Substitutions in an antibody Fv against a peptidoglycan ligase

The target was UDP-N-acetylmuramoyl-L-alanyl-D-glutamate--2,6-diaminopimelate ligase, an enzyme of bacterial cell wall synthesis. Its sequence came from a bioreactor metagenome and may represent a single domain. The site lay across helical segments and their adjoining loops.

Target sequence: MLKAKPMVVIDGAHNIDGIKSLKNSISTYFKYNKFILIMGILSDKQVDDMVKVITPEASNIITVTPPSYRAENSSGLVEIIKKYNPNCEAIENYKEAYGKALSYANENDLILICGSLYMVGEMRKVVRNQ

Starting antibody Fv: VH: EVQLQESGPSLVKPSQTLSLTCSVTGDSVTDVVWSWIRKFPGNKLEYMGYITPKGRTQYHPSLKSRISITRDTSKNQYYLQLNSVTTEDTATYYCARAVIDYWGQGTSVTVSS VL: DIVLTQSPATLSVTPGDSVSLSCRASQSVNKQVHWYQQKSHESPRLLIKYASKSASGIPSRFSGSGSGTDFTLSINSVETEDFGMYFCQQTYTALITFGGGTKLEIK

Predicted complex (target, then binder):
């Protein structure tokens, strides 16, 4: 947890087991009103399964592209997510993505940033610098 | 193969509640978003709302006081309830998978005295 | 609400003609426009998703283009089974909306 109001949680969950664990942890250990998701993941066969687990409960979803040639493009990730939660948009600039998530959040809400360790590292800097 | 079948009354009186059932085969009502759409006389389509895999719903603002979308995961069905209908609710009603990759067969509903 | 305006309302063509159907959004919807075909007495069928991606099993004569506010469905060499209604849809906002439709009919 990087921030308390709104809560900002960054996690490097990037495969199906990691995503399932993350979902269970936020449900079990965090109290929040609504939850906003920023997600950027690498392309692989588990993308659809991971999205199905974490996205349906989110109030708003923002996709980003990790800095990797293996990345799932943010627009392509939107298409996958829309099967499970239509309230999803792509934002390539990490600072803009975080700013948009803040605009959706009230002080009792959760902003969850998850996916590729490459993206997580960059987002940690964005959150700390505000 | 995914198949969607609407069922319910074809005639409803004004001020009554319209209740429709969508029976789903080849997929689960908890796997993706499931939608209700209606087509008015004159070919106008209106997206009425959806239910997510975790049961979160979203409704068209003009319907939000009268509409309910629910599901029964044990029967693999989801439902439309539209309260206080008027003749303006006369339409063909479709259930649909996601937003949208499969449409149901459609069921014609007339609201008339 | 995002309004989708389809033009023309009716398009009369001979089989073998190539045609373009327009969908114009009242504000940008990026590439989140989808196209459906509805023949008489049938349910709608998805043709094109996300402006330009063909749905599964759709003949290659159907293609889509556009981004932002202006979108086009193209049918290269219309066949007799292509006559019917065509609708565009946007999913950019939570309030999903459809266009008014274009009727493709035999000349």
């Amino acid at each position: 947890m990087l921030k308390a109001k709104p809560m900002v949680v960054i996690d490097g969950a990037h495969n199906i087991d990691g995503i399932k664990s993350l979902k269970n942890s936020i449900s079990t250990y965090f109290k929040y009103n609504k939850f906003i998701l920023i997600m950027g993941i690498l392309s692989d066969k588990q993308v659809d399964d991971m999205v199905k687990v974490i996205t349906p409960e989110a109030s708003n979803i923002i996709t980003v592209t990790p800095p990797s040639y293996r990345a799932e493009n943010s627009s392509g990730l939107v298409e996958i997510i829309k099967k499970y939660n239509p309230n999803c948009e792509a934002i390539e600039n990490y600072k803009e993505a975080y700013g948009k998530a803040l605009s959706y959040a009230n002080e009792n809400d959760l902003i969850l940033i998850c996916g590729s360790l490459y993206m997580v590292g960059e987002m940690r800097k964005v959150v700390r610098n505000q | 193969e995914v198949q969607l079948q609407e069922s319910g009354p074809s005639l409803v009186k004004p001020s009554q509640t319209l209740s429709l059932t969508c029976s789903v085969t080849g997929d689960s009502v908890t796997d993706v978003v499931w939608s209700w759409i209606r087509k008015f006389p004159g070919n106008k389509l209106e997206y009425m709302g959806y239910i997510t895999p975790k049961g979160r719903t979203q409704y068209h603002p003009s319907l939000k006081s009268r509409i309910s979308i629910t599901r029964d995961t044990s029967k693999n069905q989801y439902y439309l309830q539209l309260n206080s209908v008027t003749t303006e609710d006369t339409a063909t009603y479709y259930c649909a998978r996601a937003v949208i990759d499969y449409w149901g067969q459609g069921t014609s509903v007339t609201v008339s005295s | 609400d995002i309004v989708l305006t389809q033009s023309p309302a009716t398009l009369s063509v001979t089989p073998g003609d190539s045609v373009s159907l327009s969908c114009r959004a009242s504000q940008s919807v990026n590439k989140q426009v989808h196209w459906y075909q509805q023949k008489s007495h049938e349910s709608p069928r998805l043709l094109i998703k996300y402006a330009s991606k063909s749905a599964s099993g759709i003949p290659s004569r159907f293609s889509g283009s556009g981004s932002g506010t202006d979108f086009t469905l193209s049918i290269n060499s219309v066949e007799t089974e292509d006559f019917g209604m065509y609708f565009c849809q946007q999913t950019y906002t939570a309030l999903i909306t459809f266009g008014g439709g274009t009727k493709l009919e035999i000349k």

Residues are numbered sequentially along each chain, not by an antibody scheme. All structures and changes in binding were predicted by computation, and none was confirmed by measurement.

In the starting model, heavy-chain V32 and V33 rested against target K83, with V33 also making a backbone-to-backbone hydrogen bond to it and reaching target Y84 and P86. Heavy-chain Y50 and V99 met the same proline, heavy-chain D31 formed a salt bridge with target K52, and CDR-H2 ran along the target loop from P56 to S59. Light-chain Q32 and T91 hydrogen-bonded to target K82, while light-chain Y50 and K53 engaged target E79. Each mutant was made from, and compared with, the best design so far, called the working design.

Due to heavy-chain P53I, the predicted interaction was greatly reinforced. The proline, in CDR-H2, had lain against target P56 and Y84, and isoleucine kept both contacts while extending to target K52. A proline ring, a tyrosine ring and the aliphatic stem of a lysine offer a largely nonpolar surface, which the larger side chain probably covered better. Freeing the backbone from proline's constraint may also have helped. This mutant became the working design.

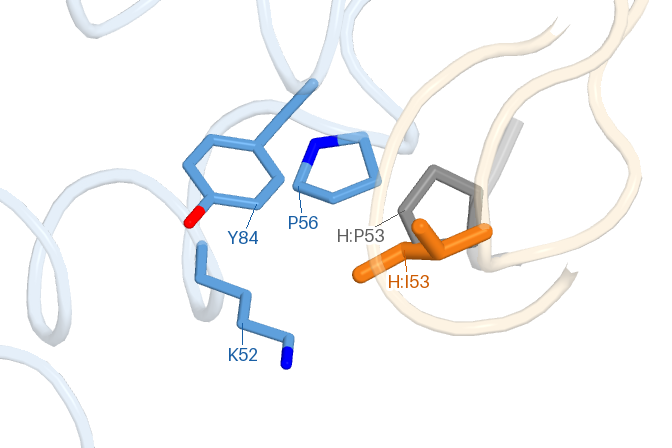
Heavy-chain P53I beside target K52, P56 and Y84, with the old side chain in gray, the new one in orange and target residues in blue. Each close-up shows one of several predicted models, with close polar atoms joined by dashes; the discussion ignores those that don't recur across predictions.

Where heavy-chain D31I was made, predicted affinity slipped. The CDR-H1 aspartate had been paired with target K52, whereas isoleucine only grazed K52 and Y84, and nearby heavy-chain V33 lost its contact with target Y84. A charge pair had thus been given up with little packing in return, although this mutant alone could not show which loss mattered. The substitution was dropped.

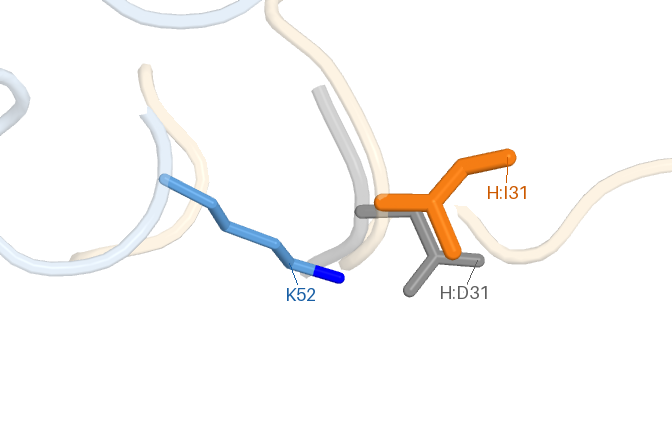
Heavy-chain D31I beside target K52.

Carrying heavy-chain D31N, the binder was essentially unchanged in predicted binding relative to the working design. Asparagine also gave up the salt bridge and made only glancing contact with target K52 and Y84, so the charge pair appeared dispensable. The cost of isoleucine more likely came from placing a branched, nonpolar group at a polar position, or from disturbing heavy-chain V33. The working design kept its aspartate.

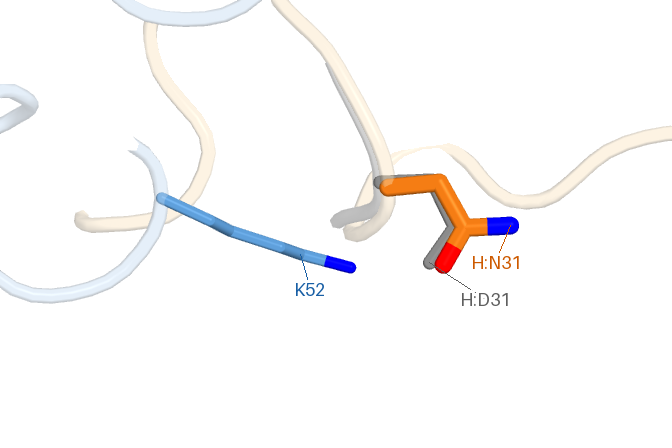
Heavy-chain D31N beside target K52.

All told, the heavy-chain V32I + K54R mutant was predicted to bind the target much as before. Isoleucine leaned on target K83 as valine had. In CDR-H2, arginine reproduced the lysine's contacts with target P56 and E57 and still held a positive charge near target K23. Both substitutions conserved the local chemistry, which plausibly explained the even result, and neither was kept.

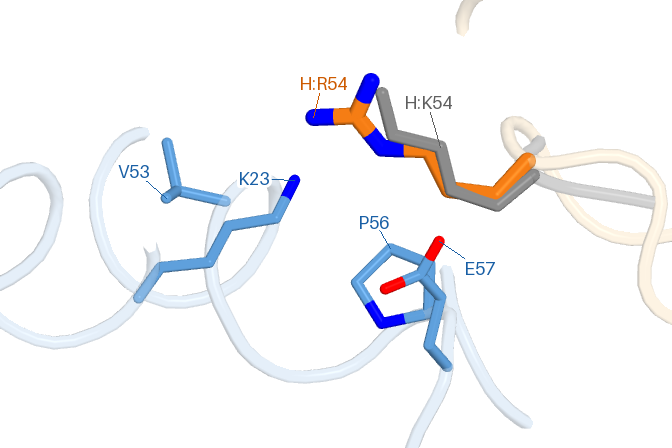
Heavy-chain K54R among target K23, V53, P56 and E57.

Due to light-chain Q32E, the modelled interaction was strengthened. In the working design, this CDR-L1 glutamine no longer made its starting hydrogen bond and merely brushed target V78, K82 and C88. Glutamate formed a salt bridge with target K82, although light-chain T91 lost some packing against that lysine. Because glutamate is almost the same shape as glutamine, the complementary charge was the likely source of the gain. Q32E joined heavy-chain P53I in the working design.

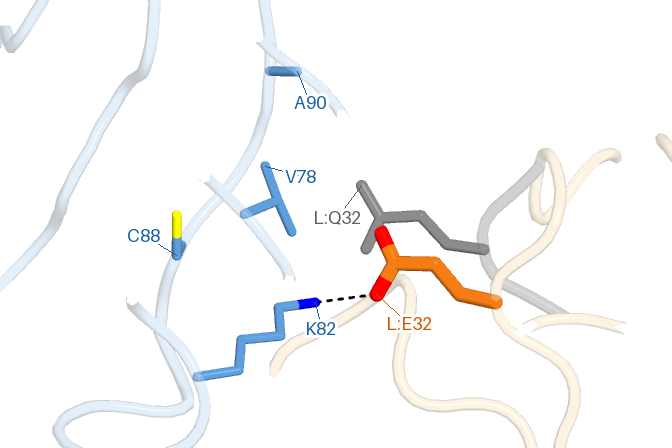
Light-chain Q32E among target V78, K82, C88 and A90.

Where heavy-chain R56S + Q58R was introduced, computed affinity was roughly preserved. The original CDR-H2 arginine had stretched along target E57, A58 and S59, hydrogen-bonding to the A58 backbone, and serine scarcely reached the loop. The new arginine at position 58 skimmed target S59 and N87, hardly more engaged than the glutamine it replaced. Heavy-chain I53 regained a contact with target Y84 that had lapsed in the working design. Either the R56 contacts were worth little or the other changes offset their loss. The pair was not carried forward.

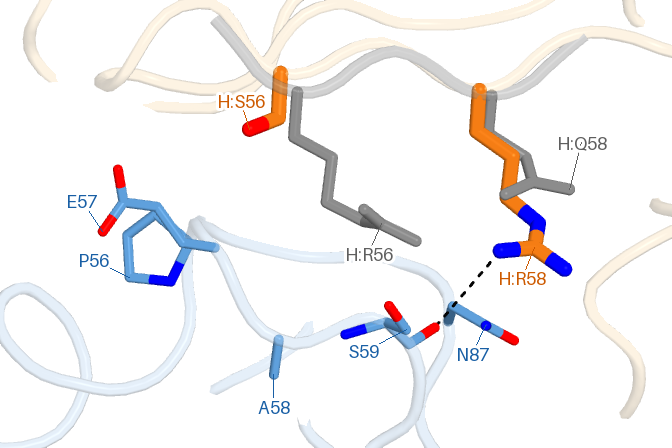
Heavy-chain R56S + Q58R with target P56, E57, A58, S59 and N87.

With heavy-chain V32W + light-chain K49H, the binder was impaired in predicted binding. Tryptophan sat against target K83 like the valine, gaining no new partner for its bulk. Light-chain K49, a framework residue, formed a salt bridge with target E79 in the working design, and the shorter, mostly neutral histidine made no lasting contact. That lost bridge was a plausible cause, but a cost from the tryptophan could not be excluded. Both substitutions were set aside.

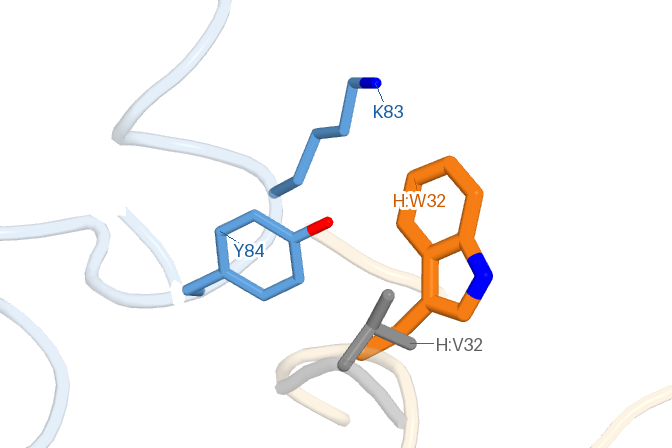
Heavy-chain V32W beside target K83 and Y84.

Overall, the heavy-chain V32D + K54V mutant was predicted to bind far more weakly. Valine at position 54 maintained the contacts with target P56 and E57, but aspartate at 32 nearly lost touch with target K83. Its neighbours suffered too: heavy-chain D31 lost its bridge to target K52, and heavy-chain V33 lost both its backbone hydrogen bond and its packing with target K83. This pattern suggested that the aspartate had unsettled CDR-H1, though it was not tested alone. An acid placed near a lysine did not guarantee a salt bridge, and the working design stood.

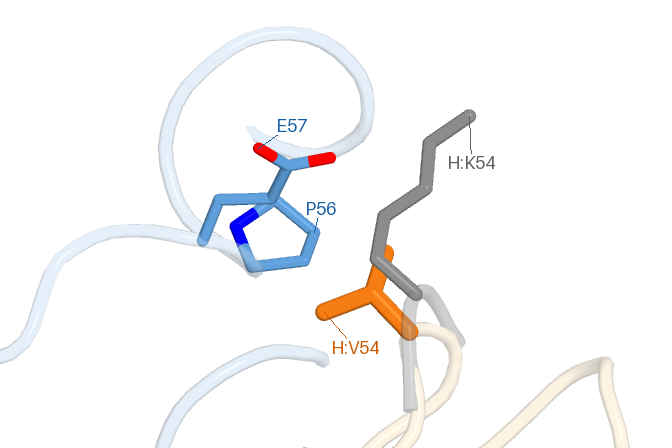
Heavy-chain K54V beside target P56 and E57.

Due to heavy-chain V32S + Y50P, the computed interaction was severely undermined. Serine exchanged valine's packing against target K83 for a hydrogen bond to its backbone. Proline barely reached target P86, where the tyrosine had rested, and heavy-chain V33 lost P86 as well. Heavy-chain I53 and R56 came away from target K52 and S59, respectively. New polar contacts, from heavy-chain K54 and R56 to target E57 and from heavy-chain Q58 to target N87, did not compensate. Uncovering P86 and distorting the start of CDR-H2 were reasonable explanations, but the serine's share remained unknown. Neither substitution was retained.

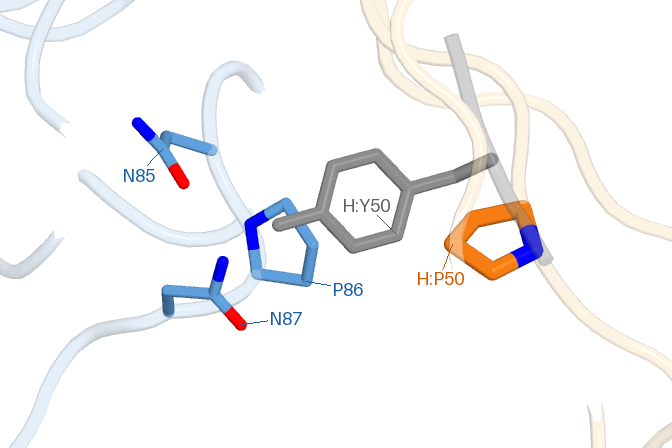
Heavy-chain Y50P beside target N85, P86 and N87.

Where heavy-chain I53W + light-chain Y50R was made, predicted affinity fell sharply. Locally, both looked acceptable. Tryptophan retained contact with target K52 and P56 and added a hydrogen bond to the K52 backbone, while the CDR-L2 arginine kept the tyrosine's contact with target E79 and also reached S75. However, light-chain E32 lost its salt bridge with target K82. The new positive charge may have interfered with that pair, or the indole may have been too large for its position; the contacts did not settle which. The mutant was discarded.

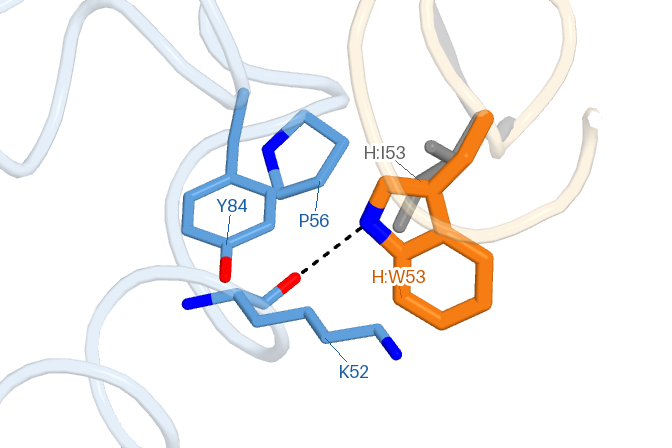
Heavy-chain I53W among target K52, P56 and Y84.

Carrying light-chain S54R, the binder was about level with the working design in modelled binding. Neither serine nor arginine at this CDR-L2 position made a persistent contact with the target, so the added charge presumably had no partner within reach. The serine stayed.

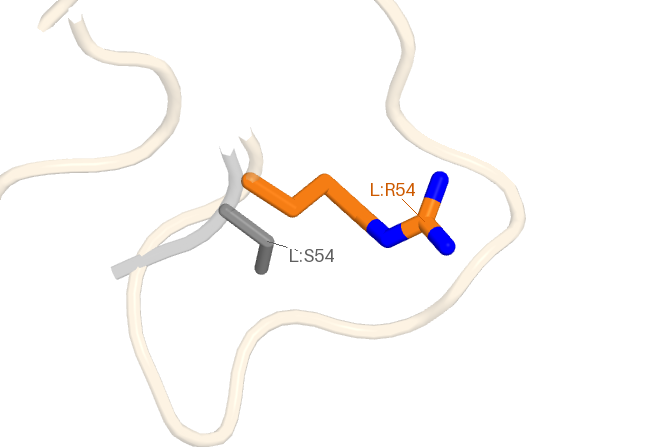
Light-chain S54R, with no target residue close enough to be drawn.

On balance, the heavy-chain V32I + Y50H mutant was expected to bind no differently. Isoleucine again preserved the contact with target K83, and histidine took the tyrosine's place against target P86. Heavy-chain Q58 gained a hydrogen bond to target N87, while heavy-chain R56 lost contact with target S59. A smaller aromatic ring seemed sufficient to cover the proline, at least in this pairing, but the working design was left as it was.

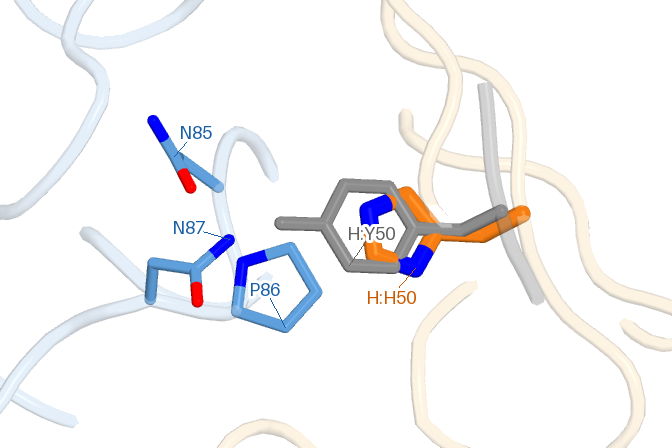
Heavy-chain Y50H beside target N85, P86 and N87.

Due to heavy-chain T52I, the predicted interaction was weakened. The CDR-H2 threonine had hydrogen-bonded to the backbone of target P56, and isoleucine, lacking a hydroxyl, could only rest against that residue. Elsewhere, heavy-chain V32 reached target Y84 and heavy-chain K54 paired with target E57, while heavy-chain R56 left target S59. The likeliest reading was that an exposed backbone group was better served by a polar partner than by nonpolar cover. The substitution was not kept.

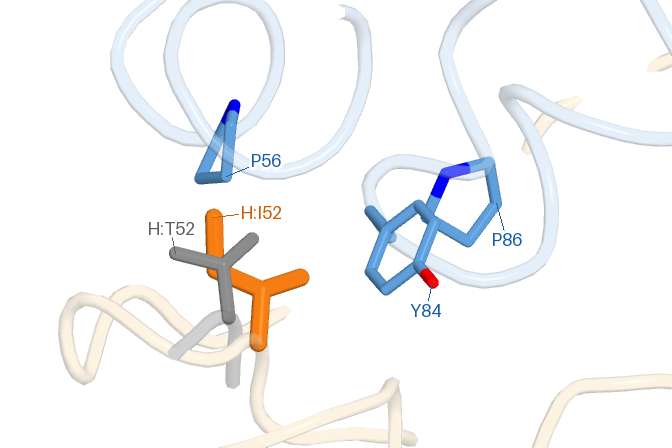
Heavy-chain T52I among target P56, Y84 and P86.

Where heavy-chain V99T was made, computed affinity declined. Threonine at this CDR-H3 position still met target P86, and light-chain Y92 even gained a backbone hydrogen bond to target K82, so the contacts did not explain the result. One possibility was that replacing a methyl with a hydroxyl beside the nonpolar proline ring carried a desolvation cost. Valine was retained.

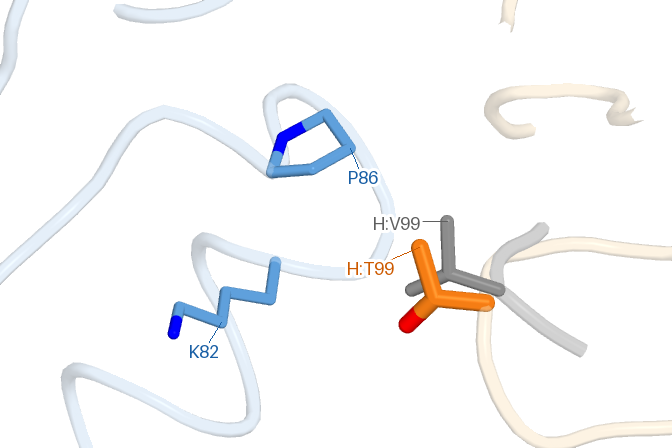
Heavy-chain V99T beside target K82 and P86.

Carrying heavy-chain T52N + light-chain Y92V, the binder was improved in predicted binding over the working design. Asparagine kept the hydrogen bond to the backbone of target P56 and added one to the backbone of target Y84, linking the two stretches of the site. Around it, heavy-chain Y50 and Q58 gained hydrogen bonds to target N87 and heavy-chain I53 regained target Y84, although heavy-chain R56 lost target S59. In CDR-L3, valine was as marginal to target K82 and C88 as the tyrosine had been. The contacts pointed toward the asparagine, but neither substitution was tested alone, so the credit belonged to the pair. Both were carried forward.

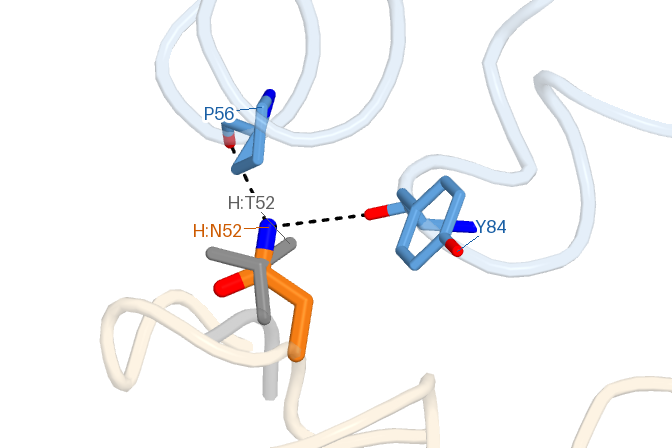
Heavy-chain T52N beside target P56 and Y84.

The best design overall therefore combined heavy-chain T52N + P53I with light-chain Q32E + Y92V. It was predicted to bind far better than the starting Fv, and its interface was modelled with confidence.

Final antibody Fv: VH: EVQLQESGPSLVKPSQTLSLTCSVTGDSVTDVVWSWIRKFPGNKLEYMGYINIKGRTQYHPSLKSRISITRDTSKNQYYLQLNSVTTEDTATYYCARAVIDYWGQGTSVTVSS VL: DIVLTQSPATLSVTPGDSVSLSCRASQSVNKEVHWYQQKSHESPRLLIKYASKSASGIPSRFSGSGSGTDFTLSINSVETEDFGMYFCQQTVTALITFGGGTKLEIK

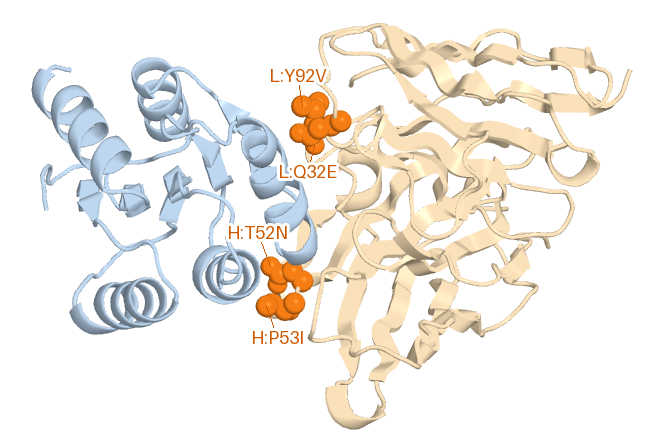
The whole final complex, with the target in pale blue, the binder in pale orange and the side chains that differ from the start as orange spheres.

Taken together, the predictions favored nonpolar cover over target P56, Y84 and P86, with polar groups placed to meet exposed backbone. That meant isoleucine at heavy-chain 53, a hydrogen-bonding side chain such as asparagine at heavy-chain 52, and an aromatic ring at heavy-chain 50. Modest aliphatic residues suited heavy-chain 32, next to the backbone hydrogen bond from heavy-chain V33 to target K83. Valine was preferred to threonine at heavy-chain 99, although it was not among the steady contacts of the final model. On the light-chain side, the predictions favored complementary charge, with E32 facing target K82, and K49 and K53 facing target E79 alongside light-chain Y50. Heavy-chain 31 could be polar without being charged.

The clearest things to avoid were isoleucine at heavy-chain 31 or 52 and threonine at heavy-chain 99, each of which lowered predicted affinity by itself. Aspartate, serine or tryptophan at heavy-chain 32, proline at heavy-chain 50, tryptophan at heavy-chain 53, histidine at light-chain 49 and arginine at light-chain 50 were disfavored only as members of pairs, so each remained suspect rather than individually established. In these models, extra polar contacts did not rescue a design that had lost its cover over target P86 or its charge pairing with target K82.